# Side-chain changes in a minibinder against an I78 family peptidase inhibitor

The target is a peptidase inhibitor I78 family protein from Mucorales, or possibly one domain of it.

Target sequence: MNPIRVGLMQPGKQQQDDCDGWRDKLVGKTIVGDEAVTSLPAGSFVRTKDLPKLHRVLGSNSMMTMDYRPDRLNIHIDDDKKVKGVNYG

Starting 70-residue minibinder: SLFERYLRKFYYYLRRLYQYYPELSGDQLEEGFNNGSVIVKGKIIRMKNKKARRYYRKLKYYERKLKALQ

This is the structural model for those sequences.
């Protein structure tokens, strides 16, 4: 079965739990680069290496495409690069 | 949050549209519903399914809601 087509079925409980876990880790935190120097407090930021292997970071203008990847974590940020929400798709 | 609620709705309807047209890209999906048809590999695909057209209208509604929160 094509992996993309399998992912188009209803999300399972495990994927929902996994997404909830990432939401708990990421929402409210600022994304910084792996080598960026930051003065942000410990626990208020995450680095790119701490994100899932298949991910994308989406700002306000990144919602213009209709592509869908059920195994990709979308990480939605505000203008201050602070995470406001996550979803698989 | 309201943003996350609208986000869940948007991706719910997007996933439903791909169940009807799993071979289309996102651009082809949007073109097909906006214009009534889309050409893929030299073949005309007409977006005639009534339920899928309803899902597309819902998708665009939540897209507008998300843009308004940005």
């Amino acid at each position: 079965m094509n992996p993309i087509r399998v992912g188009l079925m209803q999300p399972g409980k495990q994927q929902q739990d996994d997404c909830d876990g990432w939401r708990d880790k990421l929402v409210g935190k600022t994304i910084v680069g792996d080598e960026a120097v930051t003065s942000l407090p410990a626990g208020s930021f995450v680095r790119t290496k701490d994100l899932p292997k298949l991910h994308r970071v989406l700002g306000s203008n990144s919602m213009m495409t209709m592509d869908y990847r059920p195994d990709r974590l979308n990480i939605h940020i505000d203008d201050d690069k602070k995470v406001k929400g996550v979803n698989y798709g | 949050s309201l943003f996350e609620r609208y986000l869940r709705k948007f991706y719910y309807y997007l996933r439903r549209l791909y169940q009807y047209y799993p071979e289309l890209s996102g651009d082809q999906l949007e073109e097909g519903f906006n214009n009534g048809s889309v050409i893929v590999k030299g073949k005309i695909i007409r977006m005639k399914n009534k339920k899928a057209r309803r899902y597309y209208r819902k998708l665009k509604y939540y897209e507008r809601k998300l843009k308004a929160l940005q």

The site on the target combines strand residues, including Asn74, His76 and Lys84 through Tyr88, with a loop spanning Met64 to Tyr68. Binder helix 1 initially supplies most contacts, assisted by helices 2 and 3. All structures and outcomes are computed predictions and may differ from experiment. Each variant is built on, and compared with, the best design so far, called the incumbent.

## 1. Y11N/E23L/Q70K

Binder Tyr11 hydrogen-bonds to target Arg56 and Asn74 and lies against Tyr68, Asn87 and Gly89. Binder Glu23 has no stable contact, and Gln70 touches target Ser60. When these changes are introduced, the predicted complex is weaker, and the starting design stays. Asn11 bonds to target Asn87 and the Tyr88 backbone, which probably fails to compensate for the lost ring.

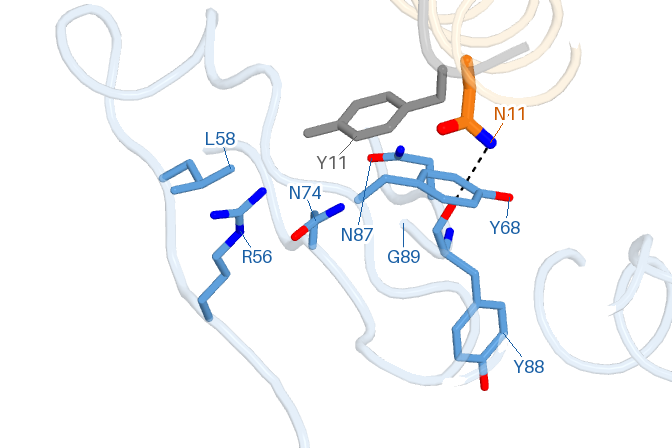
Y11N, with the old side chain gray, the new one orange, and target residues including Arg56, Asn74 and Asn87 blue. Only one of the repeated predictions is pictured each time, with dashes for its possible hydrogen bonds; the discussion ignores those that don't recur across predictions.

## 2. Y18H/Q19E/E23G

Binder Tyr18 contacts target Leu8 and Tyr68 and hydrogen-bonds to the Met66 backbone. Binder Gln19 bonds to the target's Leu8 backbone, while Glu23 lacks a partner. In terms of predicted binding, this variant is superior and becomes the incumbent. His18 keeps the backbone bond and meets target Asp67 and Tyr68, and Glu19 rests on target Met9. The smaller ring may suit the loop better, although no change is tested alone.

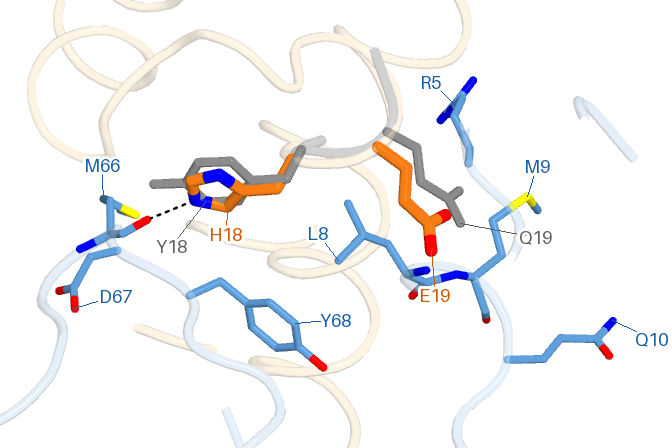
Y18H/Q19E with target Leu8, Met9, Met66, Asp67 and Tyr68.

## 3. L7N/E63W

Binder Leu7 lies against target His76, and Glu63, in helix 3, grazes target Met64. The computed result for binding is a large loss relative to the incumbent. The binder shifts, with Asn7 hydrogen-bonding to target His76 and Asn87 and Trp63 meeting target Met66, while binder His18 loses its backbone bond. Either polarity at position 7 or bulk at 63 could explain the displacement.

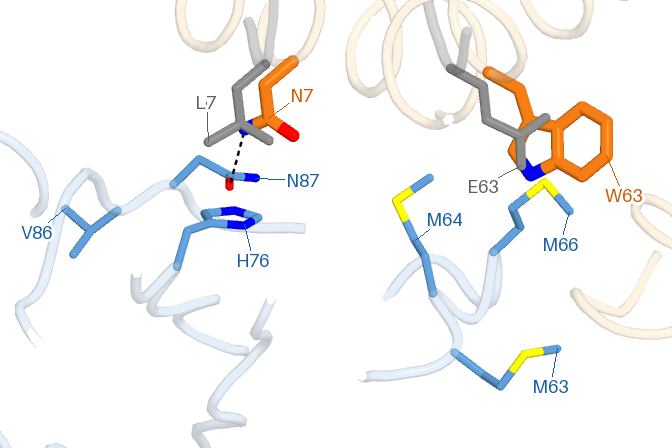
L7N/E63W with target Met64, Met66, His76 and Asn87.

## 4. F3V/L59V

Binder Phe3 covers target His76 and Lys84, and Leu59 contacts target Met66. With both valines introduced, the modelled complex is much weaker. Val3 only brushes target Lys84, whereas Val59 still reaches target Met66. Valine's shorter reach and poor helix propensity may matter at either position.

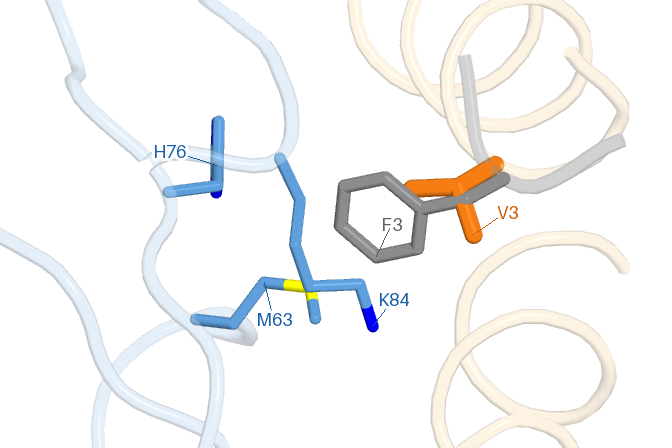
F3V with target Met63, His76 and Lys84.

## 5. L14Y/G26P/E63I

Binder Leu14 sits against target Met66 and Tyr68. Binder Gly26 lightly touches target Met66 and Asp67, as Glu63 does target Met64. These changes are predicted to make the binder far inferior to the incumbent. No reliable binding arrangement emerges, so contacts cannot explain the result. Tyrosine may crowd the target loop, or proline may disturb helix 2.

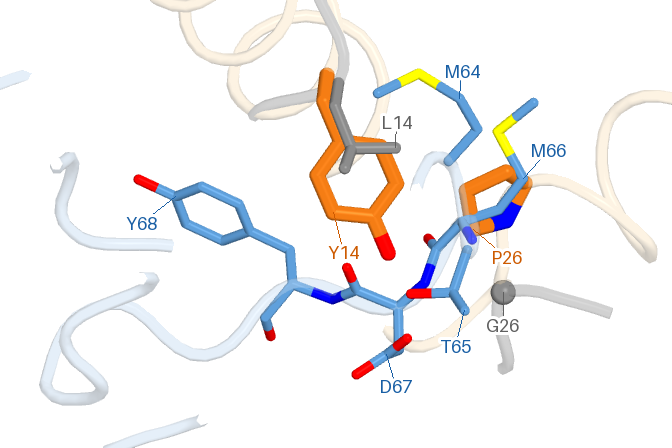
L14Y/G26P laid onto the earlier design's pose, with target Met64 through Tyr68.

## 6. E4Q/G26Q

Binder Glu4 skims target Arg23, Val27, Lys84 and Gly85, and binder Gly26 lies at the edge of target Met66 and Asp67. Modelled binding shows a large loss against the incumbent. Gln4 hydrogen-bonds to the target backbone at Val86, and Gln26 at Met64 and Thr65, but binder Arg15 and Glu19 release target Pro11 and Met9. The added bonds may not repay the cost of removing water from polar groups.

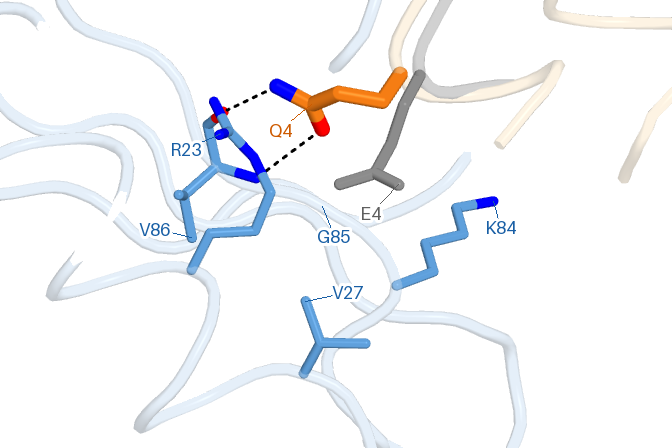
E4Q with target Arg23, Lys84, Gly85 and Val86.

## 7. Y11Q/L14A/R16E

In the incumbent, Tyr11 contacts target His76, Asn87 and Gly89, Leu14 contacts target Met66 and Tyr68, and Arg16 has no lasting partner. When all three change, the predicted complex is much weaker. The binder moves, its Gln11 bonding to target Gln15, Gln16 and the Tyr88 backbone, and its Ala14 retaining only target Tyr68. Removing large side chains plausibly unseats helix 1.

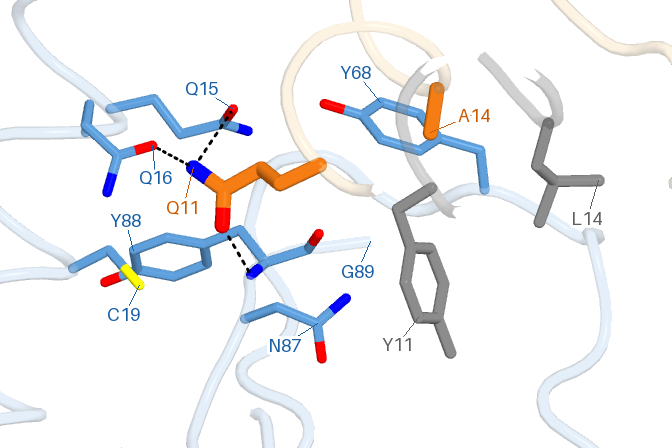
Y11Q/L14A with target Gln15, Gln16, Tyr68 and Tyr88.

## 8. F3A/L29F

Binder Phe3 rests on target His76 and Lys84, while Leu29 just reaches target Met66. In expected binding, this variant is inferior to the incumbent. Ala3 makes no consistent contact, and Phe29 remains marginal. Packing therefore seems to be surrendered on the strands without being recovered at the loop.

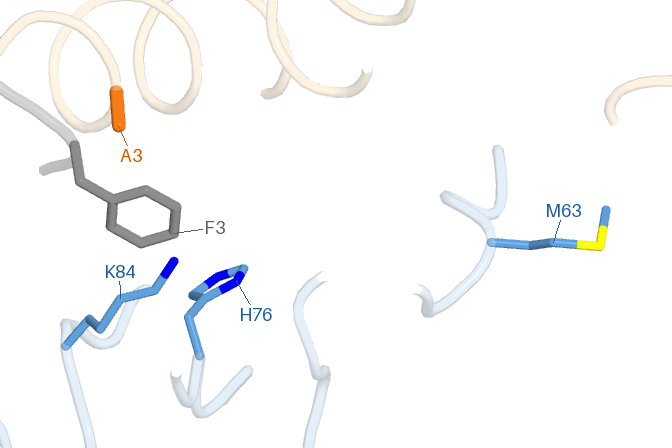
F3A with target Met63, His76 and Lys84.

## 9. F3Y/R15Q/E19Q

Binder Phe3 meets target His76 and Lys84, Arg15 meets target Pro11 and Tyr68, and Glu19 meets target Met9. The binding prediction is a loss relative to the incumbent. Tyr3 preserves the ring's contacts, but binder Gln15 keeps only target Tyr68, and Gln19 disengages. Reduced contact near the target's N-terminus is a possible cause, though the added hydroxyl could also carry a cost.

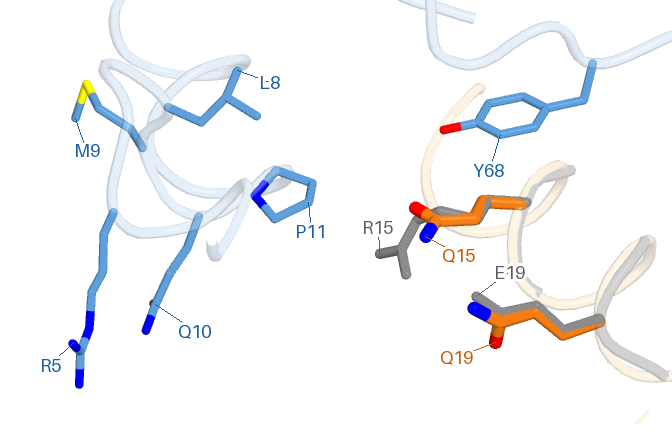
R15Q/E19Q with target Met9, Pro11 and Tyr68.

## 10. E31K/N49S/E63Q

Binder Glu31 and Asn49 lack stable target contacts, and Glu63 scarcely reaches target Met64. With these changes, the predicted complex is tighter, and the variant becomes the incumbent. Gln63 hydrogen-bonds to the target's Met64 backbone, and binder Leu29 settles against target Met66. Unlike a carboxylate, an amide can donate a hydrogen bond and is cheaper to bury. This may explain the gain, although Lys31 and Ser49, still without contacts, could act indirectly.

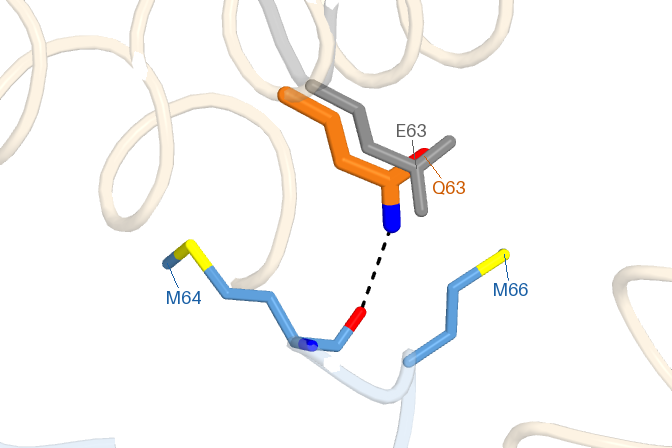
E63Q with target Met64 and Met66.

## 11. L17F/G26E/D27S

The backbone of binder Gly26 now hydrogen-bonds to target Asp67, while binder Leu17 and Asp27 graze target Met66 and Asp67, respectively. The changes are expected to leave the binder far inferior to the incumbent. Glu26 lies against target Met66 without the backbone bond, and neither Phe17 nor Ser27 holds a contact. Glycine may allow a close approach that larger residues prevent.

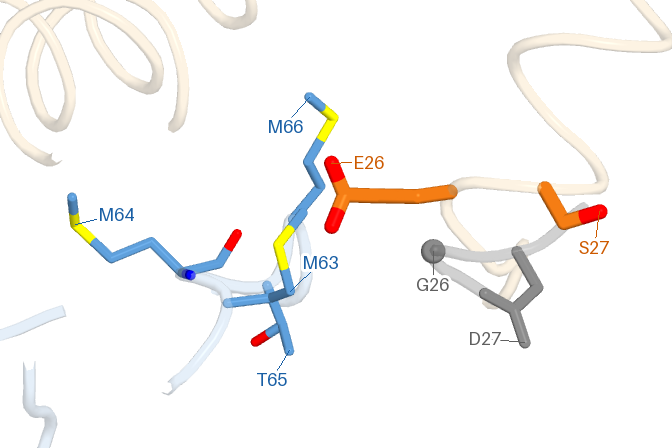
G26E/D27S with target Met63 through Met66, the old binder laid onto the new pose.

## 12. L7K/F10R

Binder Leu7 nestles against target His76, Gly85 and Asn87, and binder Phe10 against target Met64. Computed binding shows a large loss relative to the incumbent. The variant cannot be placed with confidence, leaving its contacts unknown. Burying positive charges where nonpolar side chains sat is a likely penalty.

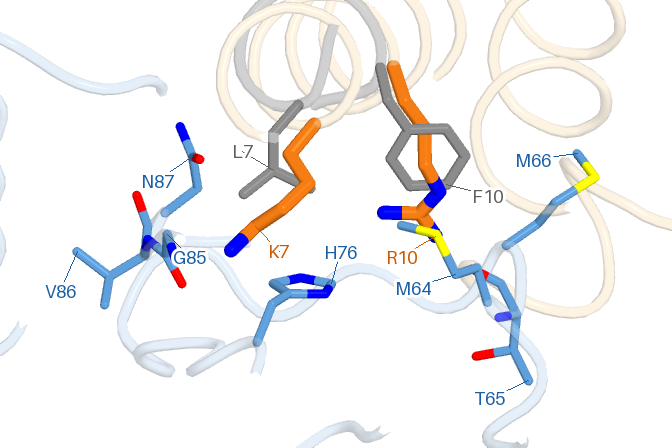
L7K/F10R laid onto the earlier design's pose, with target Met64, His76, Gly85 and Asn87.

## 13. H18V/Q63W

Binder His18 and Gln63 hydrogen-bond to the target backbone at Met66 and Met64, respectively, and His18 also touches target Tyr68. When both are replaced, the modelled complex is much weaker. Val18 merely brushes target Met9, and Trp63 leans on target Met66. Both backbone bonds disappear, and the added nonpolar surface apparently cannot substitute for them.

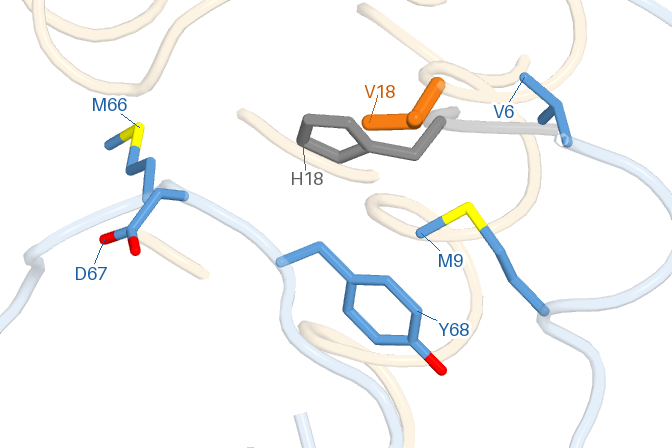
H18V with target Met9, Met66 and Tyr68.

## 14. Y11L/Q63V

Binder Tyr11 now hydrogen-bonds to target His76 and also contacts Asn74, Asn87 and Gly89, while binder Gln63 holds the target's Met64 backbone. In predicted binding, the variant is far inferior to the incumbent. No dependable pose is available to explain this. Neither new side chain can hydrogen-bond, which may loosen the hold on both strands and loop.

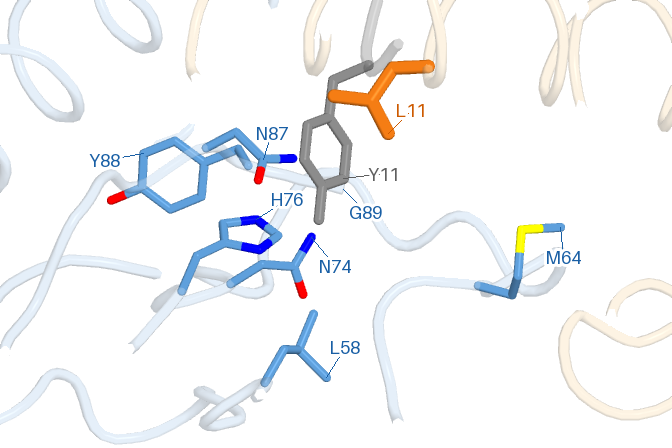
Y11L laid onto the earlier design's pose, with target Asn74, His76, Asn87 and Gly89.

## 15. L2R/F33L

Neither binder Leu2, in helix 1, nor Phe33, in helix 2, touches the target consistently. The computed result for binding is a gain, and this variant becomes the incumbent. Arg2 has no stable partner, Leu33 grazes target Met66, and binder Leu7 exchanges target Asn87 for Val86. These small differences do not clearly explain the improvement.

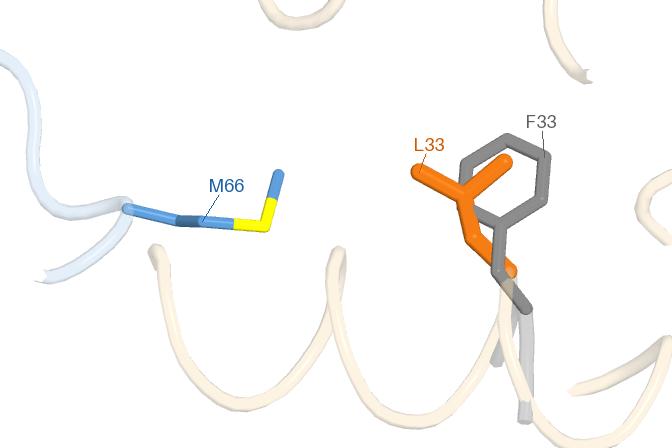
F33L with target Met66.

## 16. H18R/E19Q

Binder His18 bonds to the target's Met66 backbone and rests on Tyr68, while binder Glu19 skims target Met9 and Gln10. When these changes are introduced, the predicted complex is much weaker, and the incumbent stays. Arg18 reproduces the histidine's contacts and Gln19 meets target Leu8, but binder Leu7 and Tyr11 change partners. Helix 1 may sit less well, though the contacts give no clear cause.

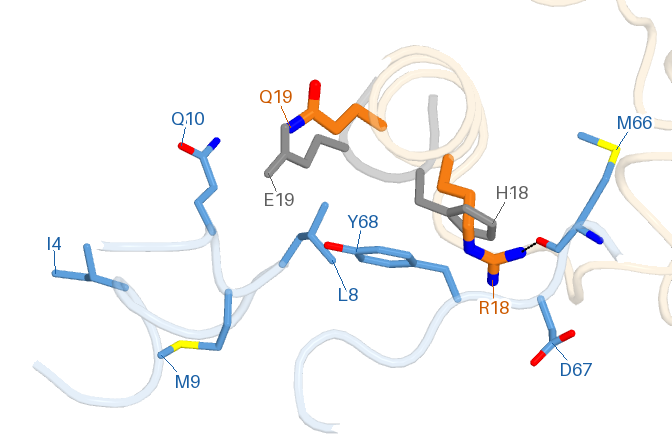
H18R/E19Q with target Leu8, Met9, Met66 and Tyr68.

## The final design and what the predictions favor

Variant 15 is the best overall, carrying L2R/Y18H/Q19E/E23G/E31K/F33L/N49S/E63Q. It is predicted to bind far better than the starting design, and its interface is modelled with confidence.

Final sequence: SRFERYLRKFYYYLRRLHEYYPGLSGDQLEKGLNNGSVIVKGKIIRMKSKKARRYYRKLKYYQRKLKALQ

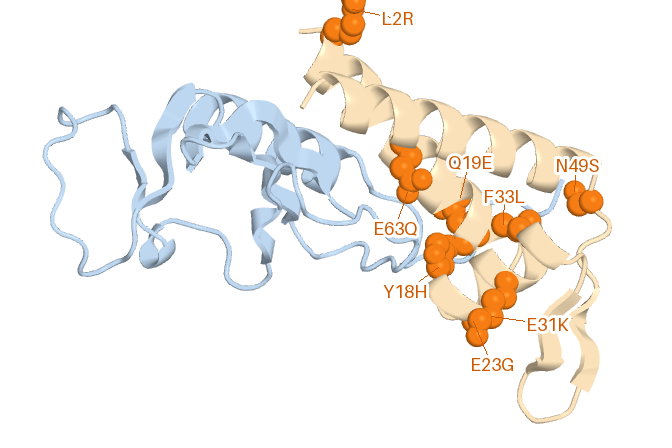
The final complex, with the target pale blue, the binder pale orange, and side chains that differ from the start as orange spheres.

Against the target's strands, the predictions favor large aromatic or nonpolar side chains along one face of helix 1. Binder Phe3, Leu7 and Tyr11 all meet target His76, with the tyrosine adding a hydrogen bond. At the loop, they favor hydrophobic cover for the methionines: binder Phe10, Tyr11 and Leu66 against target Met64, and binder Leu14, Leu29, Tyr56 and Leu59 against target Met66. Binder Leu14, Arg15 and His18 flank target Tyr68.

The loop's backbone appears best served by moderately sized hydrogen-bonding residues, namely binder His18 and Gln63, with glycine retained at position 26.

The predictions disfavor variants that shrink binder positions 3 or 11, put polarity or charge at 7, replace Leu14 or Gly26, or place valine or arginine at 18 or a hydrophobic residue at 63. New hydrogen bonds alone do not ensure better predicted binding. Because every variant combines changes, these preferences for individual positions remain inferences.